Fitting a nanobody to a response regulator receiver protein

An arginine on one of the target's helices is the landmark of this site, with acidic side chains on one side of it and a hydrophobic patch on the other. The target is a response regulator receiver protein from Desulfovibrionaceae, and the binder is a nanobody, numbered sequentially rather than by an antibody scheme. All structures and binding effects here are predicted by computer, not measured at the bench.

Target sequence: MPRFLVVDDSSSARRFLQGILTPLGECDMAASGMEAVLSVARAMEDGWRYDAIFMDIMMPEVDGLTACRKIREMEAAAGLDFCDISRIVVISCLSDSGHVLDAQFESGADVYLTKPVEVGAVQEVLRNLGLSGEQLIGMDGEEF

Starting nanobody: EVQLVESGGGLVQAGGSLRLSCVASGIGARLYSVAWYRQPPGNERDWVATIVGSITVYADSVKGRFTVSRDNAKNTLYLQMNSLEPEDTATYYCWDHDRDIWGQGTLVTVSS

Predicted structure:
């Protein structure tokens, strides 16, 4: 059963994604980049990982790109390889398009979504990551 | 009830080192998910470093210079600060995430 983390300082944004994700798996919430880092660190210490993290960029103090980079640093320090790290989906406004490309390269995020976030776009990302629950045909041999 | 007490602050020259301690006391006191923060004079509190179990994470401004560690037998969190700079001048606090409690702080002053 997949485990998700939704990171956004807006409670309505968190609830929107929760509504999409809860039918598919367990969904934890973080209201800030620091809470996201703490949640991931606790999961790693407890011997598990989030399958996907949905990370808003624009948050005060620790922004989403900084949080992504810290998460990747923790995973690298623990010796985790590609098969064991969390998938990170960064969510951003269109006005950030040039910065988003640089940020994906620098932050280590896997996927980029633009606001406004639509149910269909989230579902497609989940399917492509193998987390949609409709992936039975691909379960045995899919890389992702 | 659980209390956190920081110690080890003081005046140090730029390039110097200090080691801060944060001791947890009280019934059921155990440091698991704990962080160091600092508040420079006249500024907001900034995150410095976190330890959760064996996992450590550092702010970019201190990475490579500061090291956090924990002694479970003593319920003590340490912050080893090396290569100190005047910009490191602040009151340093430890924070227990699980209990949402803070220590009283210890002042570090780095002179040029």
């Amino acid at each position: 059963m997949p485990r998700f983390l939704v990171v956004d300082d807006s409670s309505s944004a968190r609830r929107f994604l929760q509504g999409i994700l809860t039918p598919l798996g367990e969904c934890d919430m973080a209201a800030s980049g620091m809470e996201a880092v703490l949640s991931v660190a606790r999961a790693m210490e407890d011997g598990w990982r989030y399958d996907a993290i949905f990370m808003d960029i624009m948050m005060p103090e620790v922004d989403g790109l900084t949080a992504c980079r810290k998460i990747r640093e923790m995973e690298a320090a623990a010796g985790l390889d590609f098969c064991d790290i969390s998938r990170i989906v960064v969510i951003s406004c269109l006005s950030d398009s040039g910065h988003v490309l640089d940020a994906q390269f620098e932050s280590g995020a896997d996927v980029y979504l633009t606001k406004p976030v639509e149910v269909g776009a989230v579902q497609e990302v989940l399917r492509n990551l193998g987390l949609s629950g409709e992936q039975l045909i691909g379960m045995d041999g899919e890389e992702f | 009830e659980v209390q956190l007490v920081e110690s080890g602050g003081g005046l140090v020259q730029a390039g110097g080192s200090l080691r801060l301690s944060c001791v947890a006391s009280g019934i059921g006191a155990r440091l698991y998910s704990v962080a160091w923060y600092r508040q420079p004079p006249g500024n907001e509190r900034d995150w410095v470093a976190t330890i959760v179990g064996s996992i450590t994470v550092y702010a970019d401004s201190v990475k490579g210079r500061f090291t956090v560690s924990r002694d479970n037998a003593k319920n003590t969190l340490y912050l080893q600060m090396n290569s100190l700079e005047p910009e490191d001048t602040a009151t340093y606090y430890c924070w227990d995430h699980d209990r949402d409690i803070w220590g009283q702080g210890t002042l570090v002053t780095v002179s040029s």

That arginine is Arg42, which the binder approaches with all three CDR loops. CDR2 also covers the target's Ala41, Met44, Glu45 and Met74, while CDR3 rests on Leu38. Each design substitutes binder residues in the running best and is compared with it.

The first design puts phenylalanine in place of Tyr32, which lies against the target's Arg42 and hydrogen-bonds to its Asp46, and tyrosine in place of Gly53, which grazes Glu45. Predicted affinity decreases sharply, and no reliable pose emerges. The lost hydroxyl, the added bulk or both could be responsible.

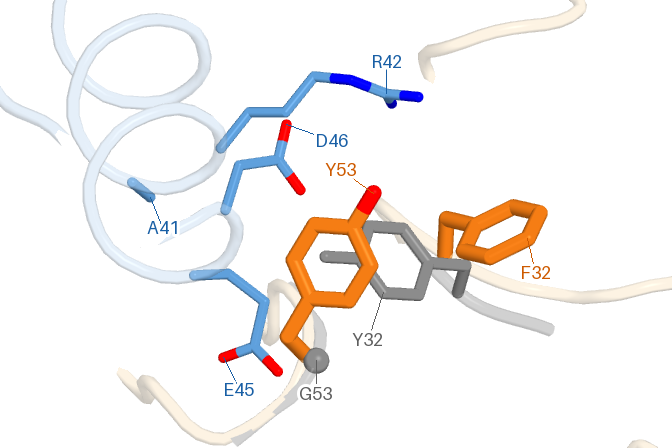
Phenylalanine at 32 and tyrosine at 53 near the target's Arg42, Glu45 and Asp46, with old side chains gray, new ones orange and target residues blue. Each close-up shows one of several predicted models, with close polar atoms joined by dashes; a bond that most other predictions lack is treated as absent in the text.

Next, asparagine goes in place of Arg30, which has no lasting target contact, and threonine in place of Val57, which sits on the target's Lys70 and Met74. The pair is predicted to weaken binding, and the placement becomes uncertain. A hydroxyl may suit that greasy spot poorly, though neither substitution is tested alone.

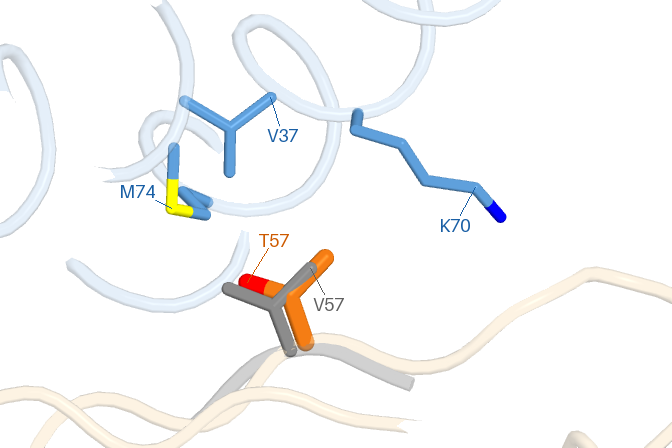
Threonine in place of Val57, with the target's Val37, Lys70 and Met74.

Another design has arginine in place of Tyr32, the neighbor of the target's Arg42 and Asp46, and valine in place of Thr50, which skims Met34 and Leu38. This is predicted to improve binding and becomes the running best. Arg32 forms a salt bridge with the target's Asp46 and lies against Arg42 despite their like charges, while Val50 settles onto Met34 and Leu38. Charge pairing and better hydrophobic contact may both contribute.

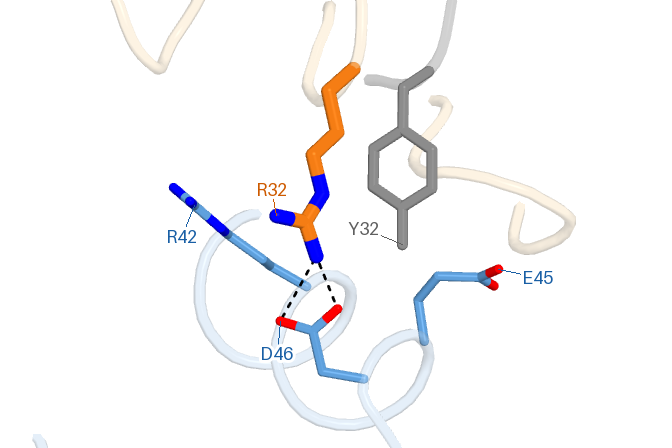
Arginine in place of Tyr32, with the target's Arg42, Glu45 and Asp46.

Then comes proline in place of Val52, a CDR2 residue resting on the target's Ala41 and Arg42. It is predicted to be very damaging, leaving no credible complex. Proline removes a backbone NH and constrains the chain, which may distort the loop.

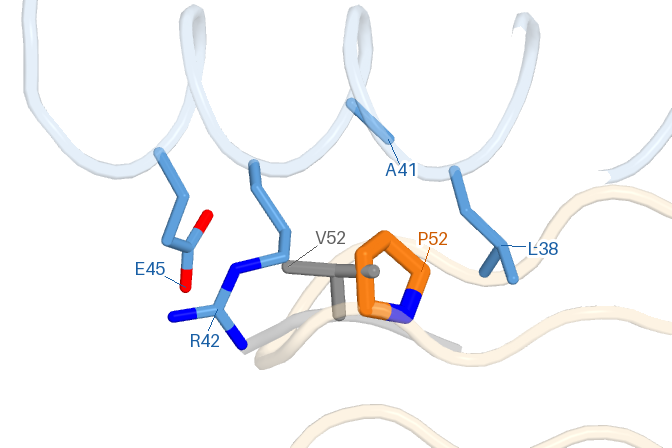
Proline in place of Val52, with the target's Leu38, Ala41, Arg42 and Glu45.

Glycine in place of Ser33, which brushes the target's Leu38 and Arg42, is paired with glutamate in place of Asp98, a salt-bridge partner of Arg42. Together they are expected to hurt. Glu98 keeps the bridge and lies along the arginine, but Gly33 makes no consistent contact. Losing the serine or lengthening the acid could account for the cost.

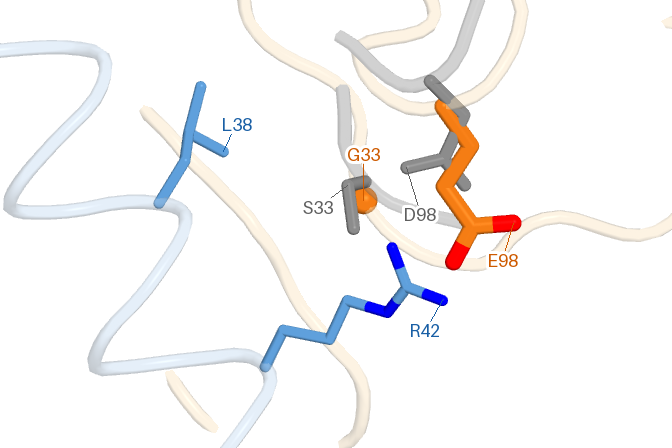
Glutamate at 98 and glycine at 33, with the target's Leu38 and Arg42.

The next design places tyrosine in place of Val57, now nestled among the target's Val37, Lys70 and Met74. Predicted affinity decreases steeply, with no dependable pose. The ring is probably too large for a space that valine fills.

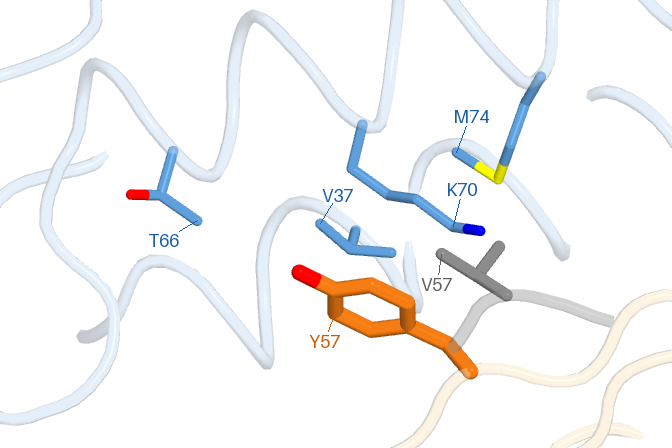
Tyrosine in place of Val57, with the target's Val37, Thr66, Lys70 and Met74.

Tyrosine in place of Gly53, at the edge of the target's Glu45, now appears alone. It is predicted to impair binding severely, and the complex cannot be placed with confidence. This substitution could therefore have been enough to sink the first design.

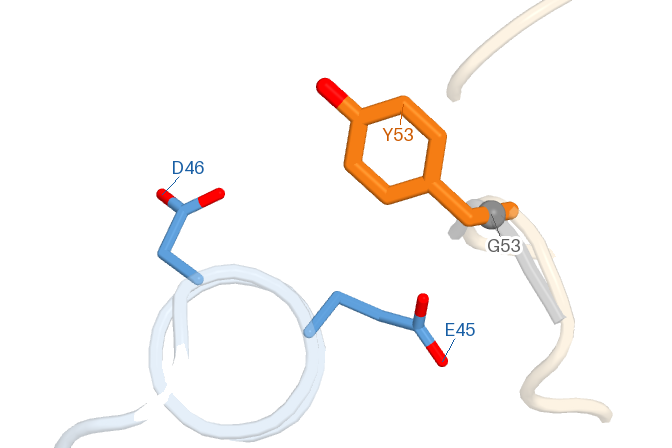
Tyrosine in place of Gly53, with the target's Glu45 and Asp46.

Leucine goes in place of Val34, which has no regular contact with the target, and asparagine in place of His97, which leans on the target's Leu38. The combination is predicted to be advantageous, and both are carried forward. Leu34 stays off the target and Asn97 still meets Leu38, while the binder's Tyr37 loses touch with Met34 and its Val50 with Leu38. These contacts do not explain the gain.

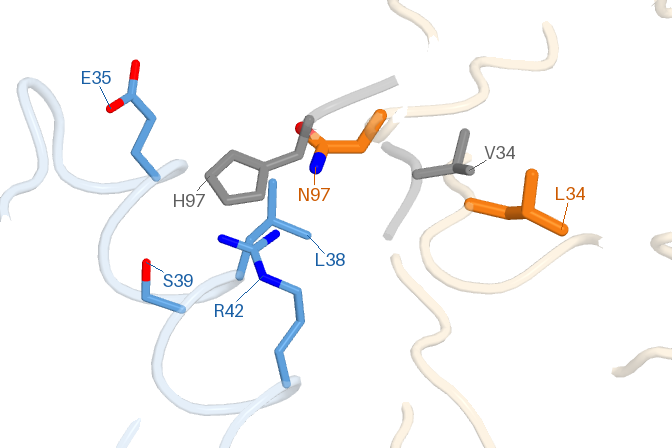
Asparagine at 97 and leucine at 34, with the target's Glu35, Leu38, Ser39 and Arg42.

The following design has lysine in place of Ile55, which contacts the target's Ala41, Met44, Glu45 and Met74, and tyrosine in place of Asn97, on Leu38. It is predicted to weaken binding greatly and yields no trustworthy pose. A charge in a mostly hydrophobic hollow is a plausible cause, as is crowding by the tyrosine.

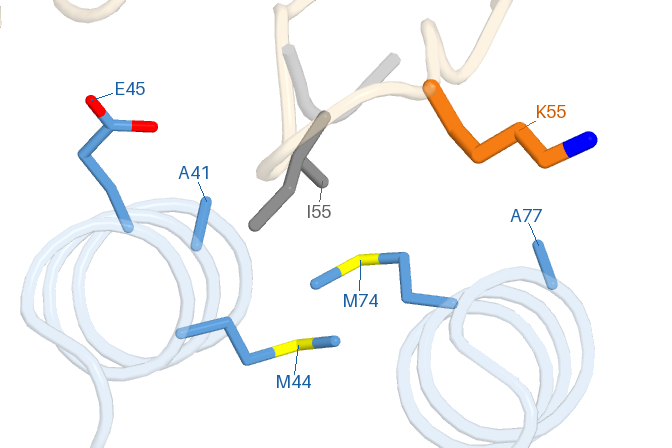
Lysine in place of Ile55, with the target's Ala41, Met44, Glu45, Met74 and Ala77.

Isoleucine in place of Val52, over the target's Ala41 and Arg42, comes with glycine in place of Ser54, whose backbone hydrogen-bonds to Glu45. This is expected to hurt badly, and no convincing arrangement is found. The extra carbon may not fit, or a second glycine may loosen the turn.

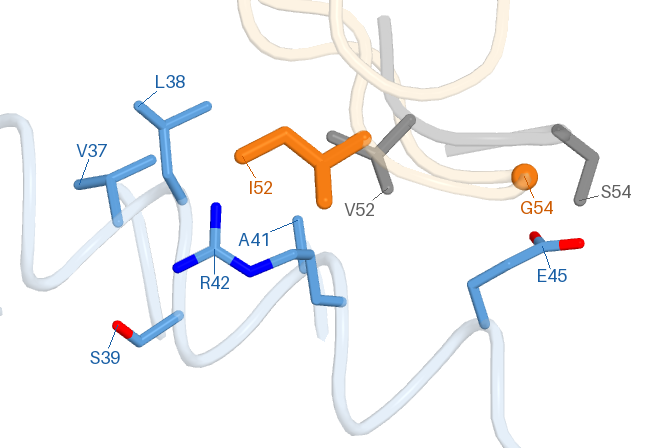
Isoleucine at 52 and glycine at 54, laid onto the earlier design's pose near the target's Ala41, Arg42 and Glu45.

Next is valine in place of Ser33, lightly touching the target's Arg42, with leucine in place of Val52, on Ala41 and Arg42. Predicted affinity decreases a great deal. Leu52 keeps both contacts and reaches Glu45, Val33 only grazes Leu38 and Arg42, and the binder's Val50 leaves Met34. The longer leucine may be nudging CDR2 out of position.

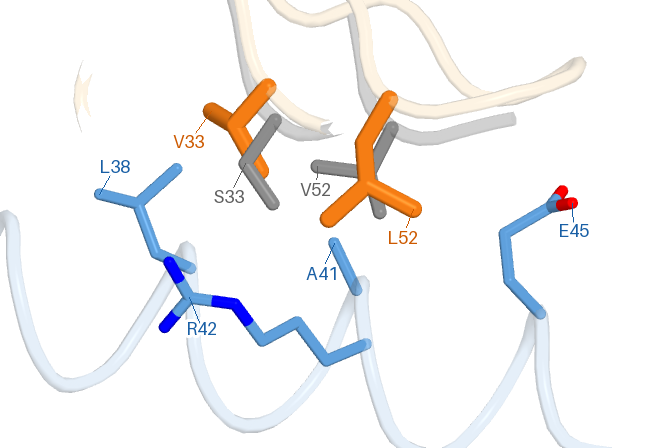
Leucine at 52 and valine at 33, with the target's Leu38, Ala41, Arg42 and Glu45.

Another design tries threonine in place of Val52, on the target's Ala41 and Arg42, and histidine in place of Gly53, beside Glu45. It is predicted to be highly damaging. Yet Thr52 keeps valine's contacts, both new residues hydrogen-bond to Glu45 (histidine through the backbone), and the binder's Ser33 and Tyr37 gain contact with Leu38 and Met34, respectively. Strain or the burial of polar groups may outweigh these additions.

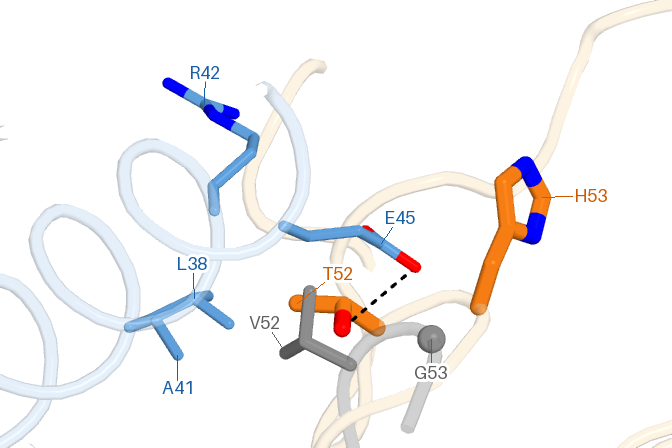
Threonine at 52 and histidine at 53, with the target's Leu38, Ala41, Arg42 and Glu45.

Leucine in place of Val52, against the target's Ala41 and Arg42, is then tested by itself. It is predicted to impair binding heavily, this time without a reliable pose. Leucine alone can thus account for the earlier loss alongside Val33, probably through poor fit.

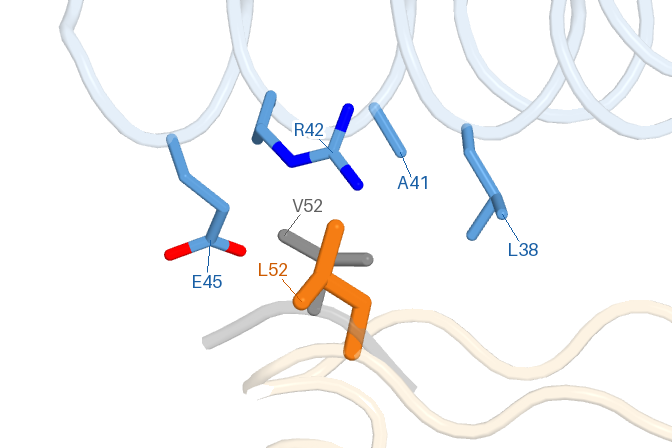
Leucine in place of Val52, with the target's Leu38, Ala41, Arg42 and Glu45.

Then glutamate goes in place of Gly53, just touching the target's Glu45. Predicted affinity decreases strongly. Glu53 lies against Glu45, while the binder's Tyr37 and Val50 regain Met34 and Leu38, respectively. Repulsion between the acids may contribute, but neutral tyrosine also fares badly, suggesting that the turn needs glycine's small size or backbone freedom.

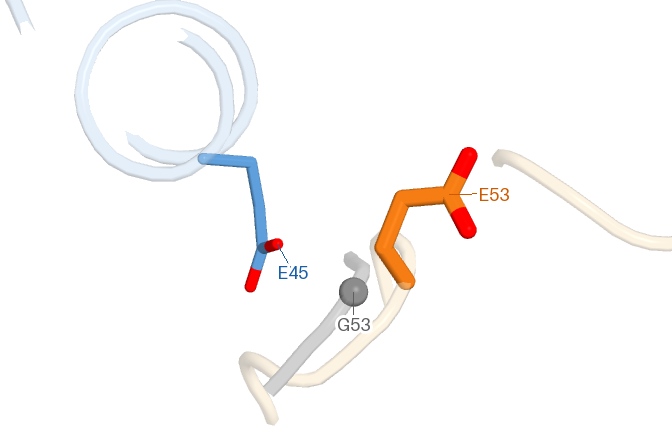
Glutamate in place of Gly53, with the target's Glu45.

Methionine in place of Val52 puts a different side chain over the target's Ala41 and Arg42. It is predicted to weaken binding, though less than leucine does. Met52 holds both contacts, and the binder's Val50 returns to Leu38. A flexible, unbranched chain may adapt better than leucine to a space sized for valine.

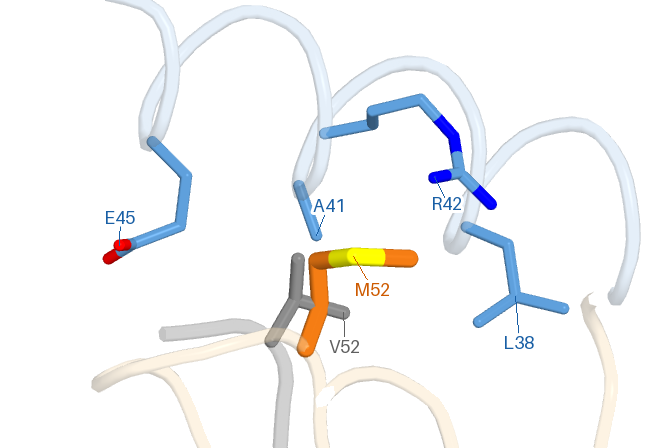
Methionine in place of Val52, with the target's Leu38, Ala41, Arg42 and Glu45.

Proline in place of Gly53, next to the target's Glu45, is combined with valine in place of Ile55, on Ala41, Met44, Glu45 and Met74. The pair is expected to hurt considerably and gives no settled pose. Proline fits the pattern of costly replacements for this glycine, although valine may also underfill the hollow.

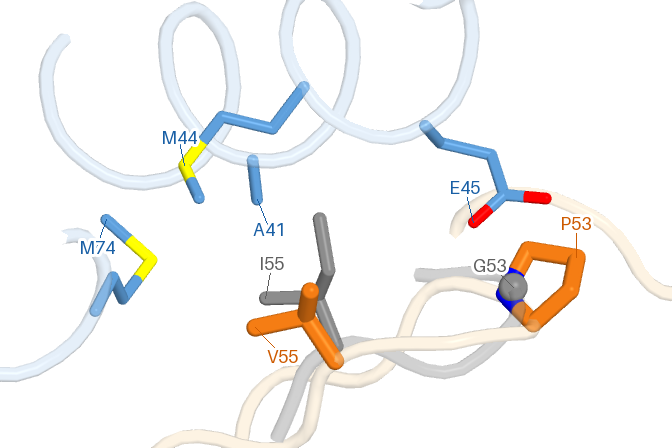
Valine at 55 and proline at 53, with the target's Ala41, Met44, Glu45 and Met74.

The next design has threonine in place of Ser33, which makes only glancing contact with the target's Arg42. It is predicted to strengthen binding and is kept. Thr33 presses against Leu38 and Arg42 and hydrogen-bonds to the arginine, while the binder's Val50 recovers Leu38. Threonine likely suits this boundary by offering both a methyl and a hydroxyl, a combination that serine, glycine and valine lack.

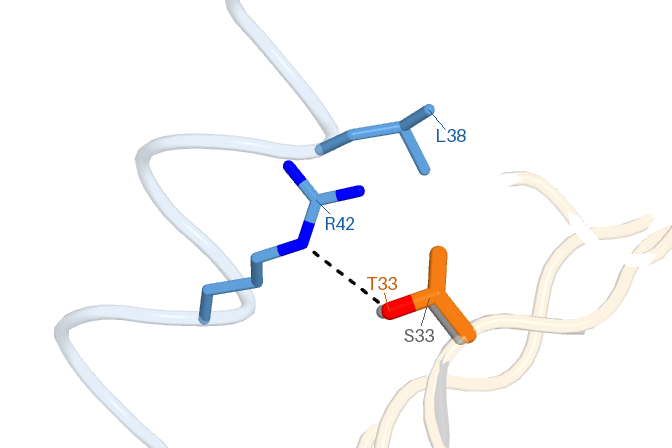
Threonine in place of Ser33, with the target's Leu38 and Arg42.

That design is the overall best, carrying Arg32, Thr33, Leu34, Val50 and Asn97. Its predicted binding is much stronger than the starting nanobody's, with moderate confidence in the modelled interface.

Final nanobody: EVQLVESGGGLVQAGGSLRLSCVASGIGARLRTLAWYRQPPGNERDWVAVIVGSITVYADSVKGRFTVSRDNAKNTLYLQMNSLEPEDTATYYCWDNDRDIWGQGTLVTVSS

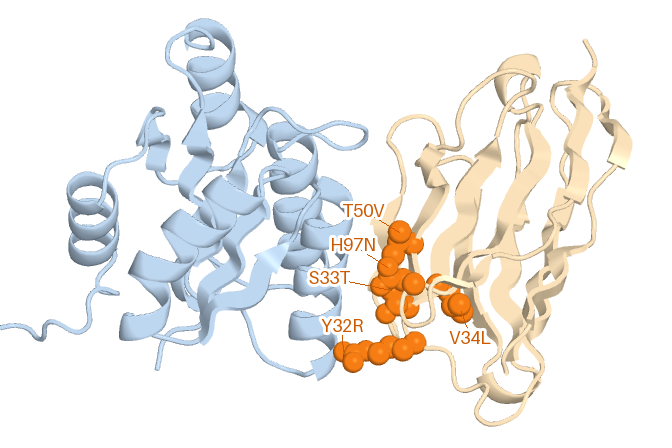
The final complex, with the target pale blue, the binder pale orange and side chains that differ from the start as orange spheres.

The predictions favor a binder that surrounds the target's Arg42, with threonine at 33 and asparagine at 97 for hydrogen bonds, aspartate at 98 for a salt bridge, and arginine at 32 reaching the target's Asp46. Of these, only threonine's benefit is isolated. The target's Met34 and Leu38 take hydrophobic cover from the binder's Trp47, Val50 and Trp95, and the binder's Asp60 and Lys63 pair with charges on Arg69, Lys70 and Glu73, although only position 50 is varied among these.

In CDR2, the predictions favor compact valines at 52 and 57, glycine at 53, serine at 54 to hydrogen-bond with the target's Glu45, and isoleucine at 55 between its Met44 and Met74, with the evidence for 54 and 55 coming only from paired substitutions. They argue against larger residues or proline at 52, any side chain at 53 and an aromatic ring at 57, even where a substitution appears to add contacts.